# Side-chain swaps in an antibody Fv modelled against a Baetidae acylphosphatase

The target was acylphosphatase from Baetidae: MDWSEHSPLNGELISVDFEVFGKVQGVSYRKYAVAAAEKFNVRGWCKNTAKGSVRGNIEGPKAQVYLMKDWIRNEGSPYSKTESVEFGMEINIPSYKYTDFSSMEEEDKEEEN

The starting Fv, numbered sequentially along each chain, was: VH: QVQLQHSGGGLEQPGGSLRISCAASGFTFSSNLMSWVRQAPGKGLQWVSTIYSLIDLTHYADSVRGRFTVSRDTSKNMVYLQMNSLRVEDTALYYCVKHSIFDSFWGQGTLVTVSS VL: DIQMTQSPATLSVSPGETVTLSCRASQSVRSLLAWYRHKAGQAPMILVSGASTRASGAPARFSGSGYGTEFTLTITSLQSEDFAVYYCLQDNFLTGTFGQGTKVEVK

Here is the predicted structure of the unmutated complex.
Amino acid sequence: MDWSEHSPLNGELISVDFEVFGKVQGVSYRKYAVAAAEKFNVRGWCKNTAKGSVRGNIEGPKAQVYLMKDWIRNEGSPYSKTESVEFGMEINIPSYKYTDFSSMEEEDKEEEN
Amino acid sequence: QVQLQHSGGGLEQPGGSLRISCAASGFTFSSNLMSWVRQAPGKGLQWVSTIYSLIDLTHYADSVRGRFTVSRDTSKNMVYLQMNSLRVEDTALYYCVKHSIFDSFWGQGTLVTVSS
Amino acid sequence: DIQMTQSPATLSVSPGETVTLSCRASQSVRSLLAWYRHKAGQAPMILVSGASTRASGAPARFSGSGYGTEFTLTITSLQSEDFAVYYCLQDNFLTGTFGQGTKVEVK
Repeated sequence: MDWSEHSPLNGELISVDFEVFGKVQGVSYRKYAVAAAEKFNVRGWCKNTAKGSVRGNIEGPKAQVYLMKDWIRNEGSPYSKTESVEFGMEINIPSYKYTDFSSMEEEDKEEEN
Repeated sequence: QVQLQHSGGGLEQPGGSLRISCAASGFTFSSNLMSWVRQAPGKGLQWVSTIYSLIDLTHYADSVRGRFTVSRDTSKNMVYLQMNSLRVEDTALYYCVKHSIFDSFWGQGTLVTVSS
Repeated sequence: DIQMTQSPATLSVSPGETVTLSCRASQSVRSLLAWYRHKAGQAPMILVSGASTRASGAPARFSGSGYGTEFTLTITSLQSEDFAVYYCLQDNFLTGTFGQGTKVEVK
């Protein structure tokens, strides 16, 4: 990957939590987020929350994480309407925690007892 | 609705300079990934340059590195390609492209001709 | 640099036929492979992204497959608008490499 040209942010692995609000459930948001993460080569997870938001984590090289943050902030899935997004602190990490970016089980749908 | 309107283009001599432009609407320009793709007469598509303005990230094909500069003006929703030290092989139809996850949006292109 | 090699260079077929176009990458691009149809006088049209995901405007007769270095585009029941040049693209959002193209022409 030739990301180091003209960017001091390439090569540094970071992790950041997020939560996105608006019309973001029932609009294939998590499916598109998985596809976006695959395209940007970032890892992590996302899930629907009981309050109607989507939350998750992104990890990867800083430039690629910023591409994913931009997609979350400014694009979303085709029928989504992002009203706001919260990003947590960006934390430097020594290595990946996850092997891919996955859609996790929904909080209000995890009733398998 | 994404719309990409080209301007600029024309005839230049080898060693000359030209700037081509792409006006964008229907998305937040400063936060998007844009690229330039060209097609020389009788040839295939060639990726030229990429700009992602959120982190001021640019990338260039080896054939244009050091001669071309991609830039943006977010107040005018414009992407530019400044082409210096032009060569005959830079003759092509130049497209600007906005990328999304499953789709891409292309302008209709602008012709640049470099000849003596 | 990644090189993308398409085969065949030219394919002569009749309307209604099913064809398969191939694209090989010089090193793994995982699933970051797109297919385009380019008709003369028009901007290129994306058909498939992520190796196998059909783009929203692409007809259902187009399907893609592959991972890593070997990829295919299948077109079932060719229509008149499908006689065009097809390109594969390695696309990681910051860099791209097109294959040299496959021309699909009427027999």

All structures, and the effects judged at their binding interfaces, were computed rather than measured.

## 1. VL p.Leu32Tyr

Predicted affinity fell with VL p.Leu32Tyr. In CDR-L1, the leucine had rested against target Lys39. The mutant could not be placed reliably, so crowding by the larger ring remained only a possible cause.

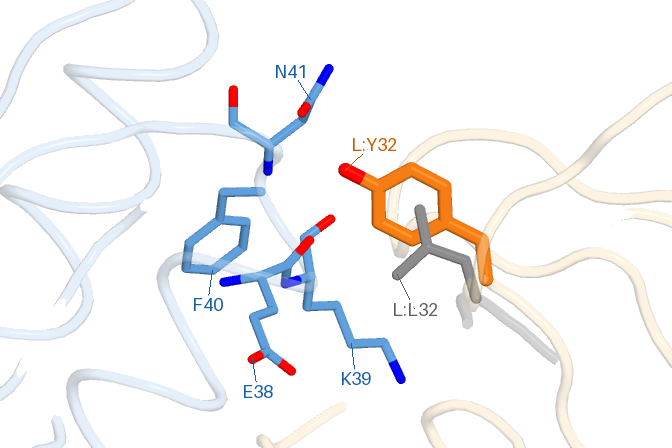
VL p.Leu32Tyr overlaid on the earlier pose near target Glu38, Lys39, Phe40 and Asn41, with the old side chain gray, the new one orange and target residues blue. Dashes in these pictures mark polar contacts in a single prediction; the description keeps to bonds found in a majority of the models.

## 2. VH p.Ile101Met

VH p.Ile101Met left predicted affinity essentially unchanged and was not retained. The CDR-H3 isoleucine had touched target Ala35, Ala36, Phe40 and Trp71. In a shifted pose, methionine exchanged Ala35 for target Lys39, and its backbone hydrogen-bonded to Lys39 and Glu75. This hydrophobic patch apparently accepted either nonpolar shape.

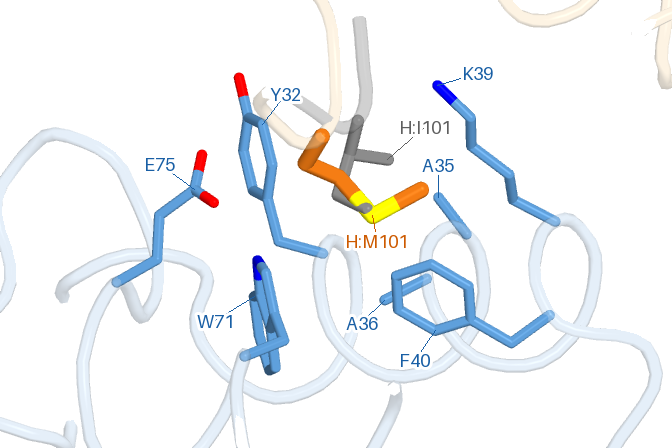
VH p.Ile101Met with target Ala35, Ala36, Lys39, Phe40, Trp71 and Glu75.

## 3. VH p.Ile101Val with VL p.Asp91Ser/p.Asn92Leu

Together, VH p.Ile101Val and VL p.Asp91Ser/p.Asn92Leu had a neutral predicted effect and were set aside. The pose moved, and valine kept target Ala36, Phe40 and Trp71, lost Ala35 and gained a backbone hydrogen bond to Lys39. In CDR-L3, the salt bridge from Asp91 to target Lys39 disappeared, and neither new residue held a lasting contact. The bridge was either dispensable or compensated for.

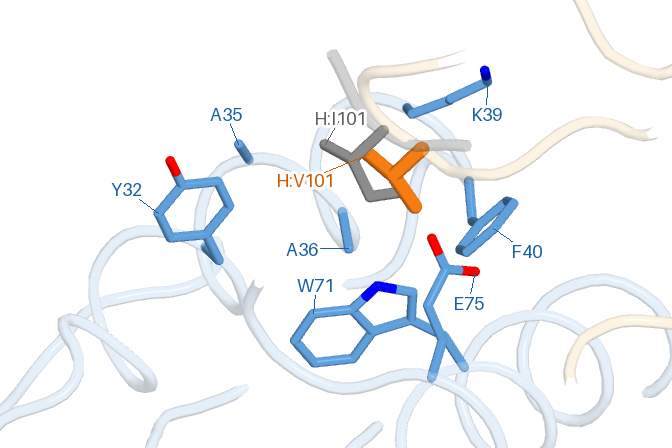
VH p.Ile101Val with target Ala35, Ala36, Lys39, Phe40 and Trp71.

## 4. VH p.Tyr52Arg/p.Asp56Ser

The CDR-H2 mutant VH p.Tyr52Arg/p.Asp56Ser underperformed in silico, and its pose was uncertain. Tyr52 had lain against target Leu67 and Asp70, hydrogen-bonding to the latter, whereas Asp56 had no stable partner. Losing the ring was the likelier cause, although the swaps were not separated.

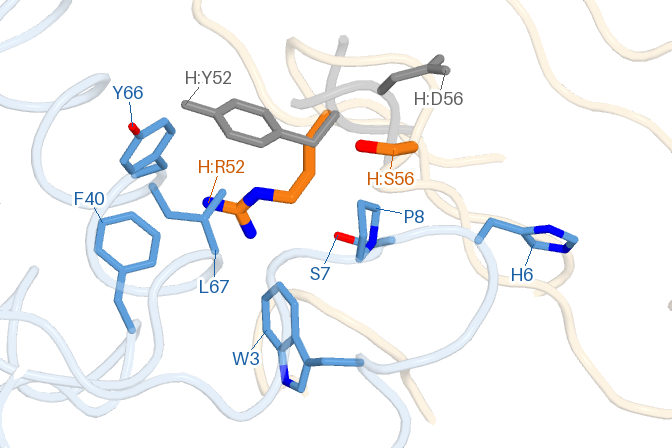
VH p.Tyr52Arg/p.Asp56Ser superposed on the earlier pose near target Ser7, Pro8, Tyr66 and Leu67.

## 5. VL p.Asp91His

With VL p.Asp91His, the Fv was predicted to bind more tightly, and this mutant became the working design. Histidine gave up the salt bridge and only grazed target Lys39. However, VL Arg30 gained a hydrogen bond to the backbone of target Glu38, VL Leu32 reached that same residue, and VH Ile55 met target Leu67. Removing an acid may have let VL settle closer to the acidic Glu38.

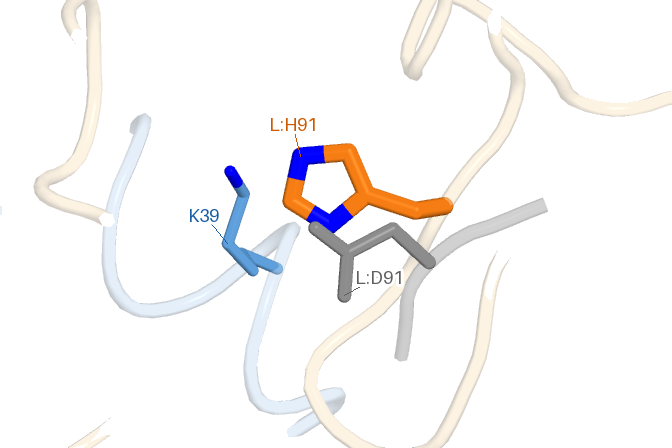
VL p.Asp91His beside target Lys39.

## 6. VH p.Ser31Glu/p.Asn32Ser

Predicted affinity fell sharply for VH p.Ser31Glu/p.Asn32Ser, and no dependable pose emerged. In CDR-H1, Ser31 had brushed target Asp70 and Glu75, while Asn32 made no persistent contact. Glutamate beside these acids was plausibly repelled, though the second swap could also have disturbed the loop.

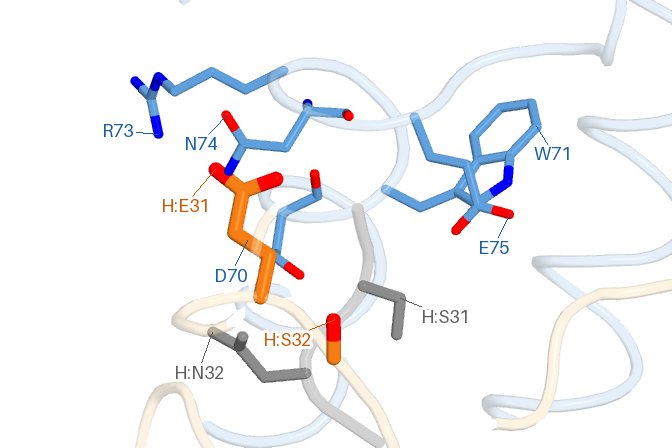
VH p.Ser31Glu/p.Asn32Ser overlaid on the earlier pose near target Asp70, Asn74 and Glu75.

## 7. VL p.Leu32Asp

VL p.Leu32Asp came out behind in the prediction. Leucine had lain against target Glu38 and Lys39; aspartate instead put a negative charge close to Glu38, and VH Ile55 lost target Leu67. Repulsion and lost nonpolar contact probably outweighed any attraction to the lysine.

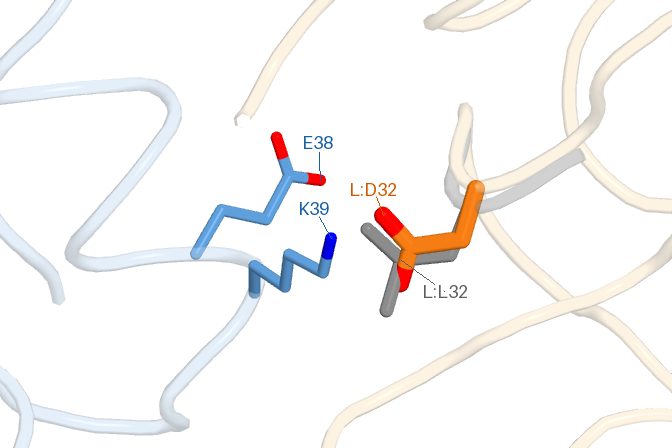
VL p.Leu32Asp beside target Glu38 and Lys39.

## 8. VL p.Asn92Val

The predicted effect of VL p.Asn92Val was negative. The CDR-L3 asparagine had only skimmed target Lys39. Valine reached target Trp3, and the backbone of VL Phe93 hydrogen-bonded to that of Lys39, but VH His59 lost its hold on Trp3. The new contacts may not have repaid that loss.

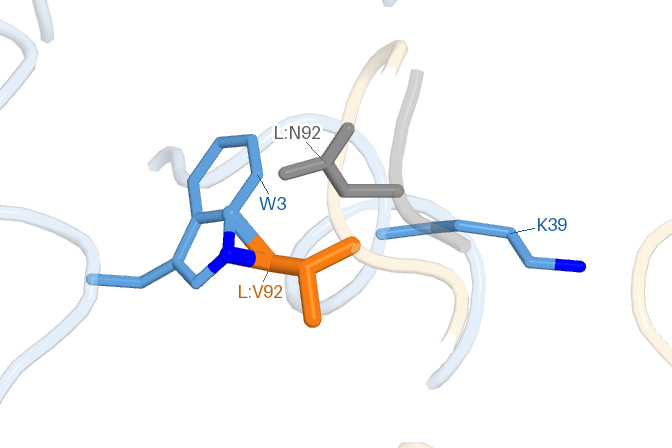
VL p.Asn92Val with target Trp3 and Lys39.

## 9. VH p.Leu54Arg/p.Ser100Lys/p.Phe102Ile

VH p.Leu54Arg/p.Ser100Lys/p.Phe102Ile was predicted to bind far more weakly and lacked a trustworthy pose. Leu54 in CDR-H2 had touched target Asp70. In CDR-H3, Ser100 had sat loosely by target Lys39 and Glu75, and Phe102 had covered target Tyr32 and Ala35. Lost aromatic packing or poorly accommodated positive charges could each have been responsible.

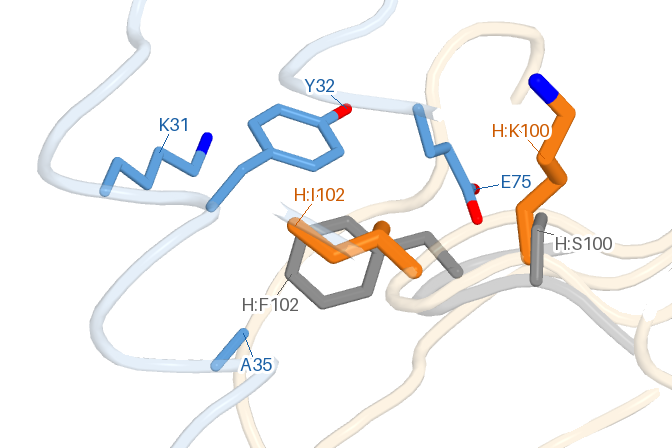
VH p.Phe102Ile and p.Ser100Lys with target Lys31, Tyr32, Ala35 and Glu75.

## 10. VL p.Leu94Ile

VL p.Leu94Ile lowered predicted affinity. The pose shifted, and this CDR-L3 position left target Trp3 for Leu9. VH His59 also lost Trp3, although VH Ile101 gained target Lys39 and Phe40. With hydrophobicity little changed, branching nearer the backbone seemed the likely difficulty.

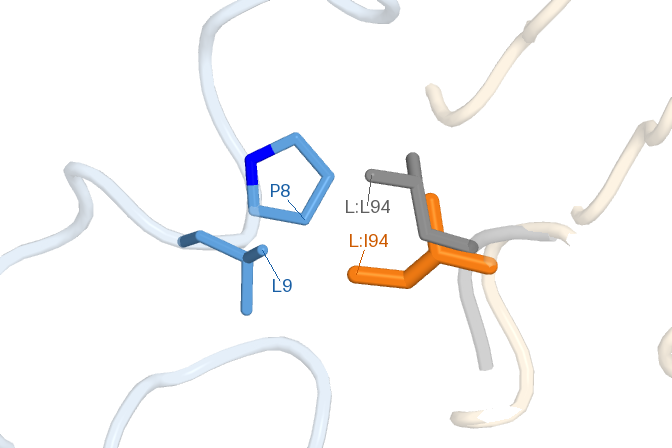
VL p.Leu94Ile near target Pro8 and Leu9, with the old binder laid onto the new pose.

## 11. VH p.Leu57Pro

The mutant VH p.Leu57Pro underperformed in silico. Leucine had contacted target Pro8, whereas proline found no steady partner; the pose changed and VH His59 parted from target Trp3. Proline's short, constrained ring may have both reduced reach and reshaped CDR-H2.

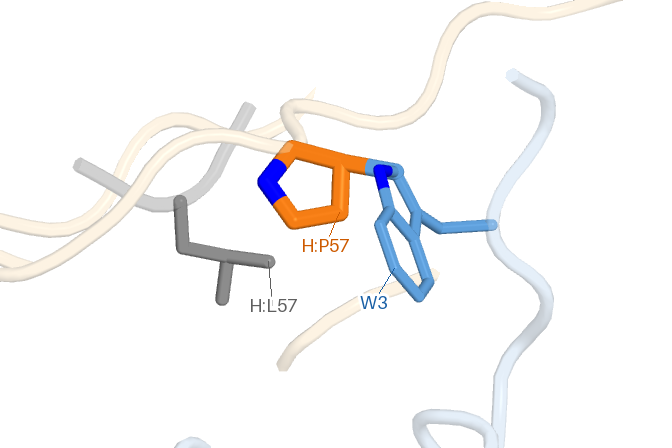
VH p.Leu57Pro near target Trp3, with the old binder laid onto the new pose.

## 12. VH p.Ser100Leu/p.Ile101Val with VL p.Thr53Phe

Predicted affinity rose with VH p.Ser100Leu/p.Ile101Val and VL p.Thr53Phe, and all were carried forward. In a shifted pose, Leu100 pressed against target Glu75, which serine had scarcely reached. Val101 touched target Ala36, Phe40 and Trp71, with a backbone hydrogen bond to Glu75. In CDR-L2, where threonine had been idle, Phe53 covered target Lys31, Tyr32 and Ala35.

Broader nonpolar coverage probably helped, though no swap was isolated. CDR-H2 also gained contacts with target Ser7, Pro8 and Leu9. VH His59 again lost target Trp3, so that loss was not decisive in itself.

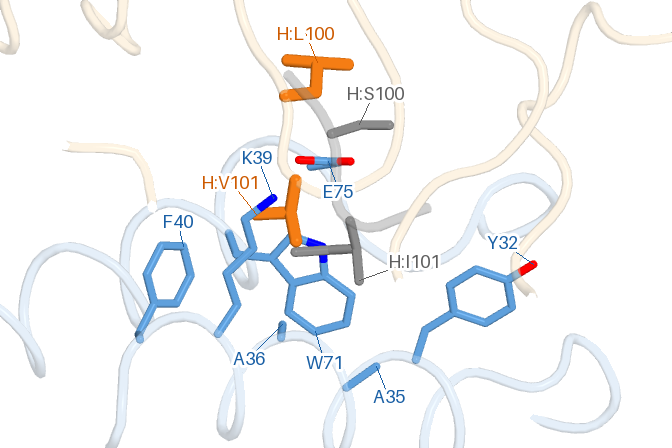
VH p.Ser100Leu/p.Ile101Val with target Ala36, Lys39, Phe40, Trp71 and Glu75.

## 13. VH p.Leu100Thr/p.Val101Glu

VH p.Leu100Thr/p.Val101Glu had a strongly negative predicted effect, with no reliable pose. Threonine shortened the side chain that had met target Glu75, and glutamate replaced the valine facing target Ala36, Phe40 and Trp71. A charge in that hydrophobic patch was the likelier cause, although both swaps may have contributed.

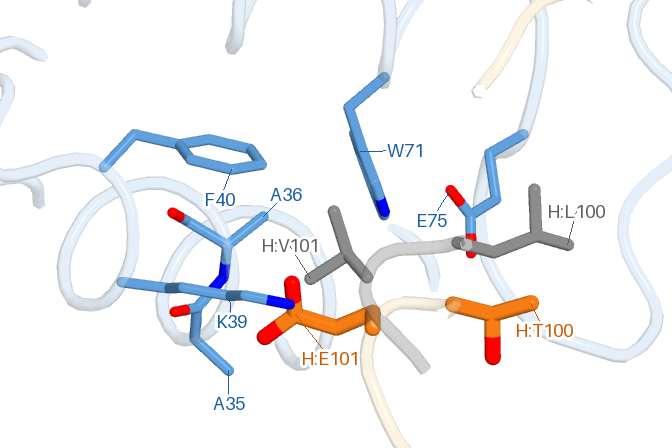
VH p.Leu100Thr/p.Val101Glu with target Ala36, Phe40, Trp71 and Glu75.

## 14. VH p.Asp56Gly with VL p.Leu32Pro

Combining VH p.Asp56Gly with VL p.Leu32Pro outperformed the working design in silico and replaced it. Proline touched both target Glu38 and Lys39, where leucine by then reached only Lys39, and the backbone of VL Ser31 hydrogen-bonded to Glu38. Glycine surrendered aspartate's contact with target Pro8, while VH Tyr52 gained packing and a hydrogen bond at target Tyr66. VH Leu54 lost target Asp70, and VH Ile55 lost target Ser7 and Leu67. A compact CDR-L1 residue, a more flexible CDR-H2, or both may have improved the fit.

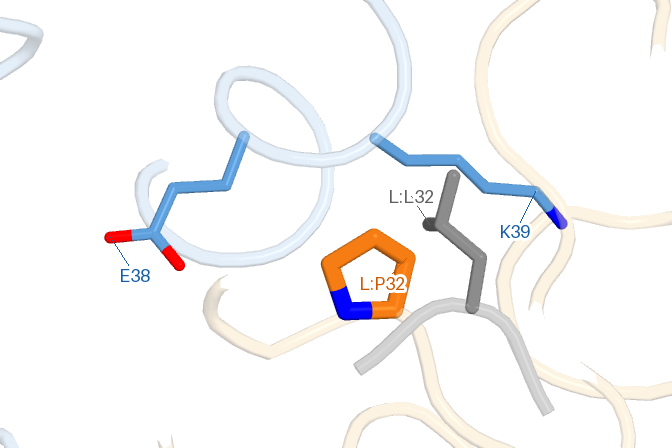
VL p.Leu32Pro beside target Glu38 and Lys39.

## 15. VH p.Leu33Ile/p.Ile55Phe with VL p.Phe53Tyr

VH p.Leu33Ile/p.Ile55Phe with VL p.Phe53Tyr came out behind in the prediction. VH position 33, in CDR-H1, remained marginal near target Leu67, and VL Tyr53 kept the phenylalanine's partners. VH Phe55 added target Lys62 to Leu9, Ala63 and Tyr66. Meanwhile, VH Tyr52 moved from target Tyr66 to Ala63, VH Ser31 hydrogen-bonded to target Asp70, and VH Val101 lost a backbone hydrogen bond to target Lys39. These mixed changes did not clearly explain the decline.

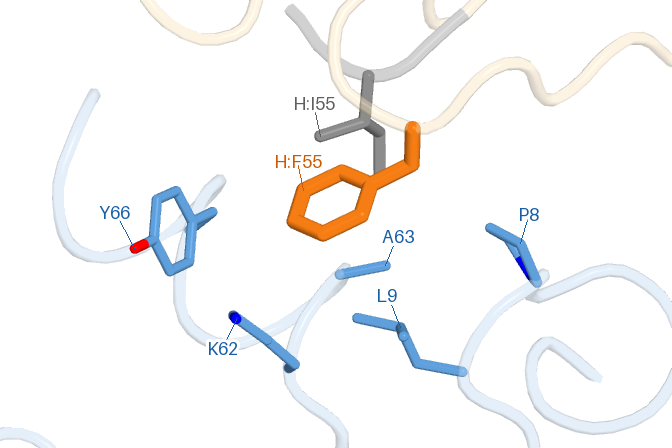
VH p.Ile55Phe with target Leu9, Lys62, Ala63 and Tyr66.

## The resulting design and the target's preferences

Mutant 14 was the best overall, with a confidently modelled interface and predicted affinity far above the start. It carried VH p.Asp56Gly/p.Ser100Leu/p.Ile101Val and VL p.Leu32Pro/p.Thr53Phe/p.Asp91His.

Its sequence was: VH: QVQLQHSGGGLEQPGGSLRISCAASGFTFSSNLMSWVRQAPGKGLQWVSTIYSLIGLTHYADSVRGRFTVSRDTSKNMVYLQMNSLRVEDTALYYCVKHLVFDSFWGQGTLVTVSS VL: DIQMTQSPATLSVSPGETVTLSCRASQSVRSPLAWYRHKAGQAPMILVSGASFRASGAPARFSGSGYGTEFTLTITSLQSEDFAVYYCLQHNFLTGTFGQGTKVEVK

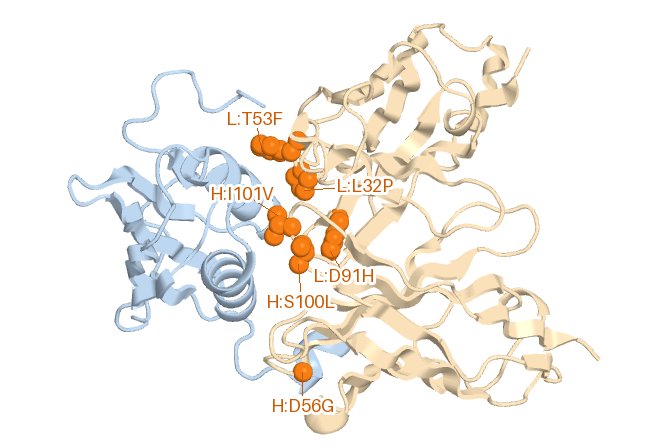
The final complex, with the target pale blue, the binder pale orange and side chains differing from the start as orange spheres.

The predictions favored nonpolar coverage of the target's helices: an aliphatic residue at VH 101 against Ala36, Phe40 and Trp71, leucine at VH 100 against Glu75, and phenylalanines at VH 102 and VL 53 over Tyr32 and Ala35. VH Tyr52 and Ile55 covered the region around target Tyr66, while VH Leu57, VH His59 and VL Phe93 met target Trp3.

At target Glu38 and Lys39, the models favored a compact, uncharged residue at VL 32 and histidine over aspartate at VL 91, where it ultimately hydrogen-bonded to Lys39. Polar partners completed this edge: VL Arg30 formed a salt bridge with target Glu38, VL Ser31 and Tyr67 hydrogen-bonded to it, and VL Asn92 hydrogen-bonded to target Asn41.

The predictions disfavored tyrosine or aspartate at VL 32, valine at VL 92, isoleucine at VL 94 and proline at VH 57. On the less direct evidence of combined swaps, they also argued against removing the rings at VH 52 and 102, or placing acids near target Asp70 and Glu75 or in the hydrophobic patch.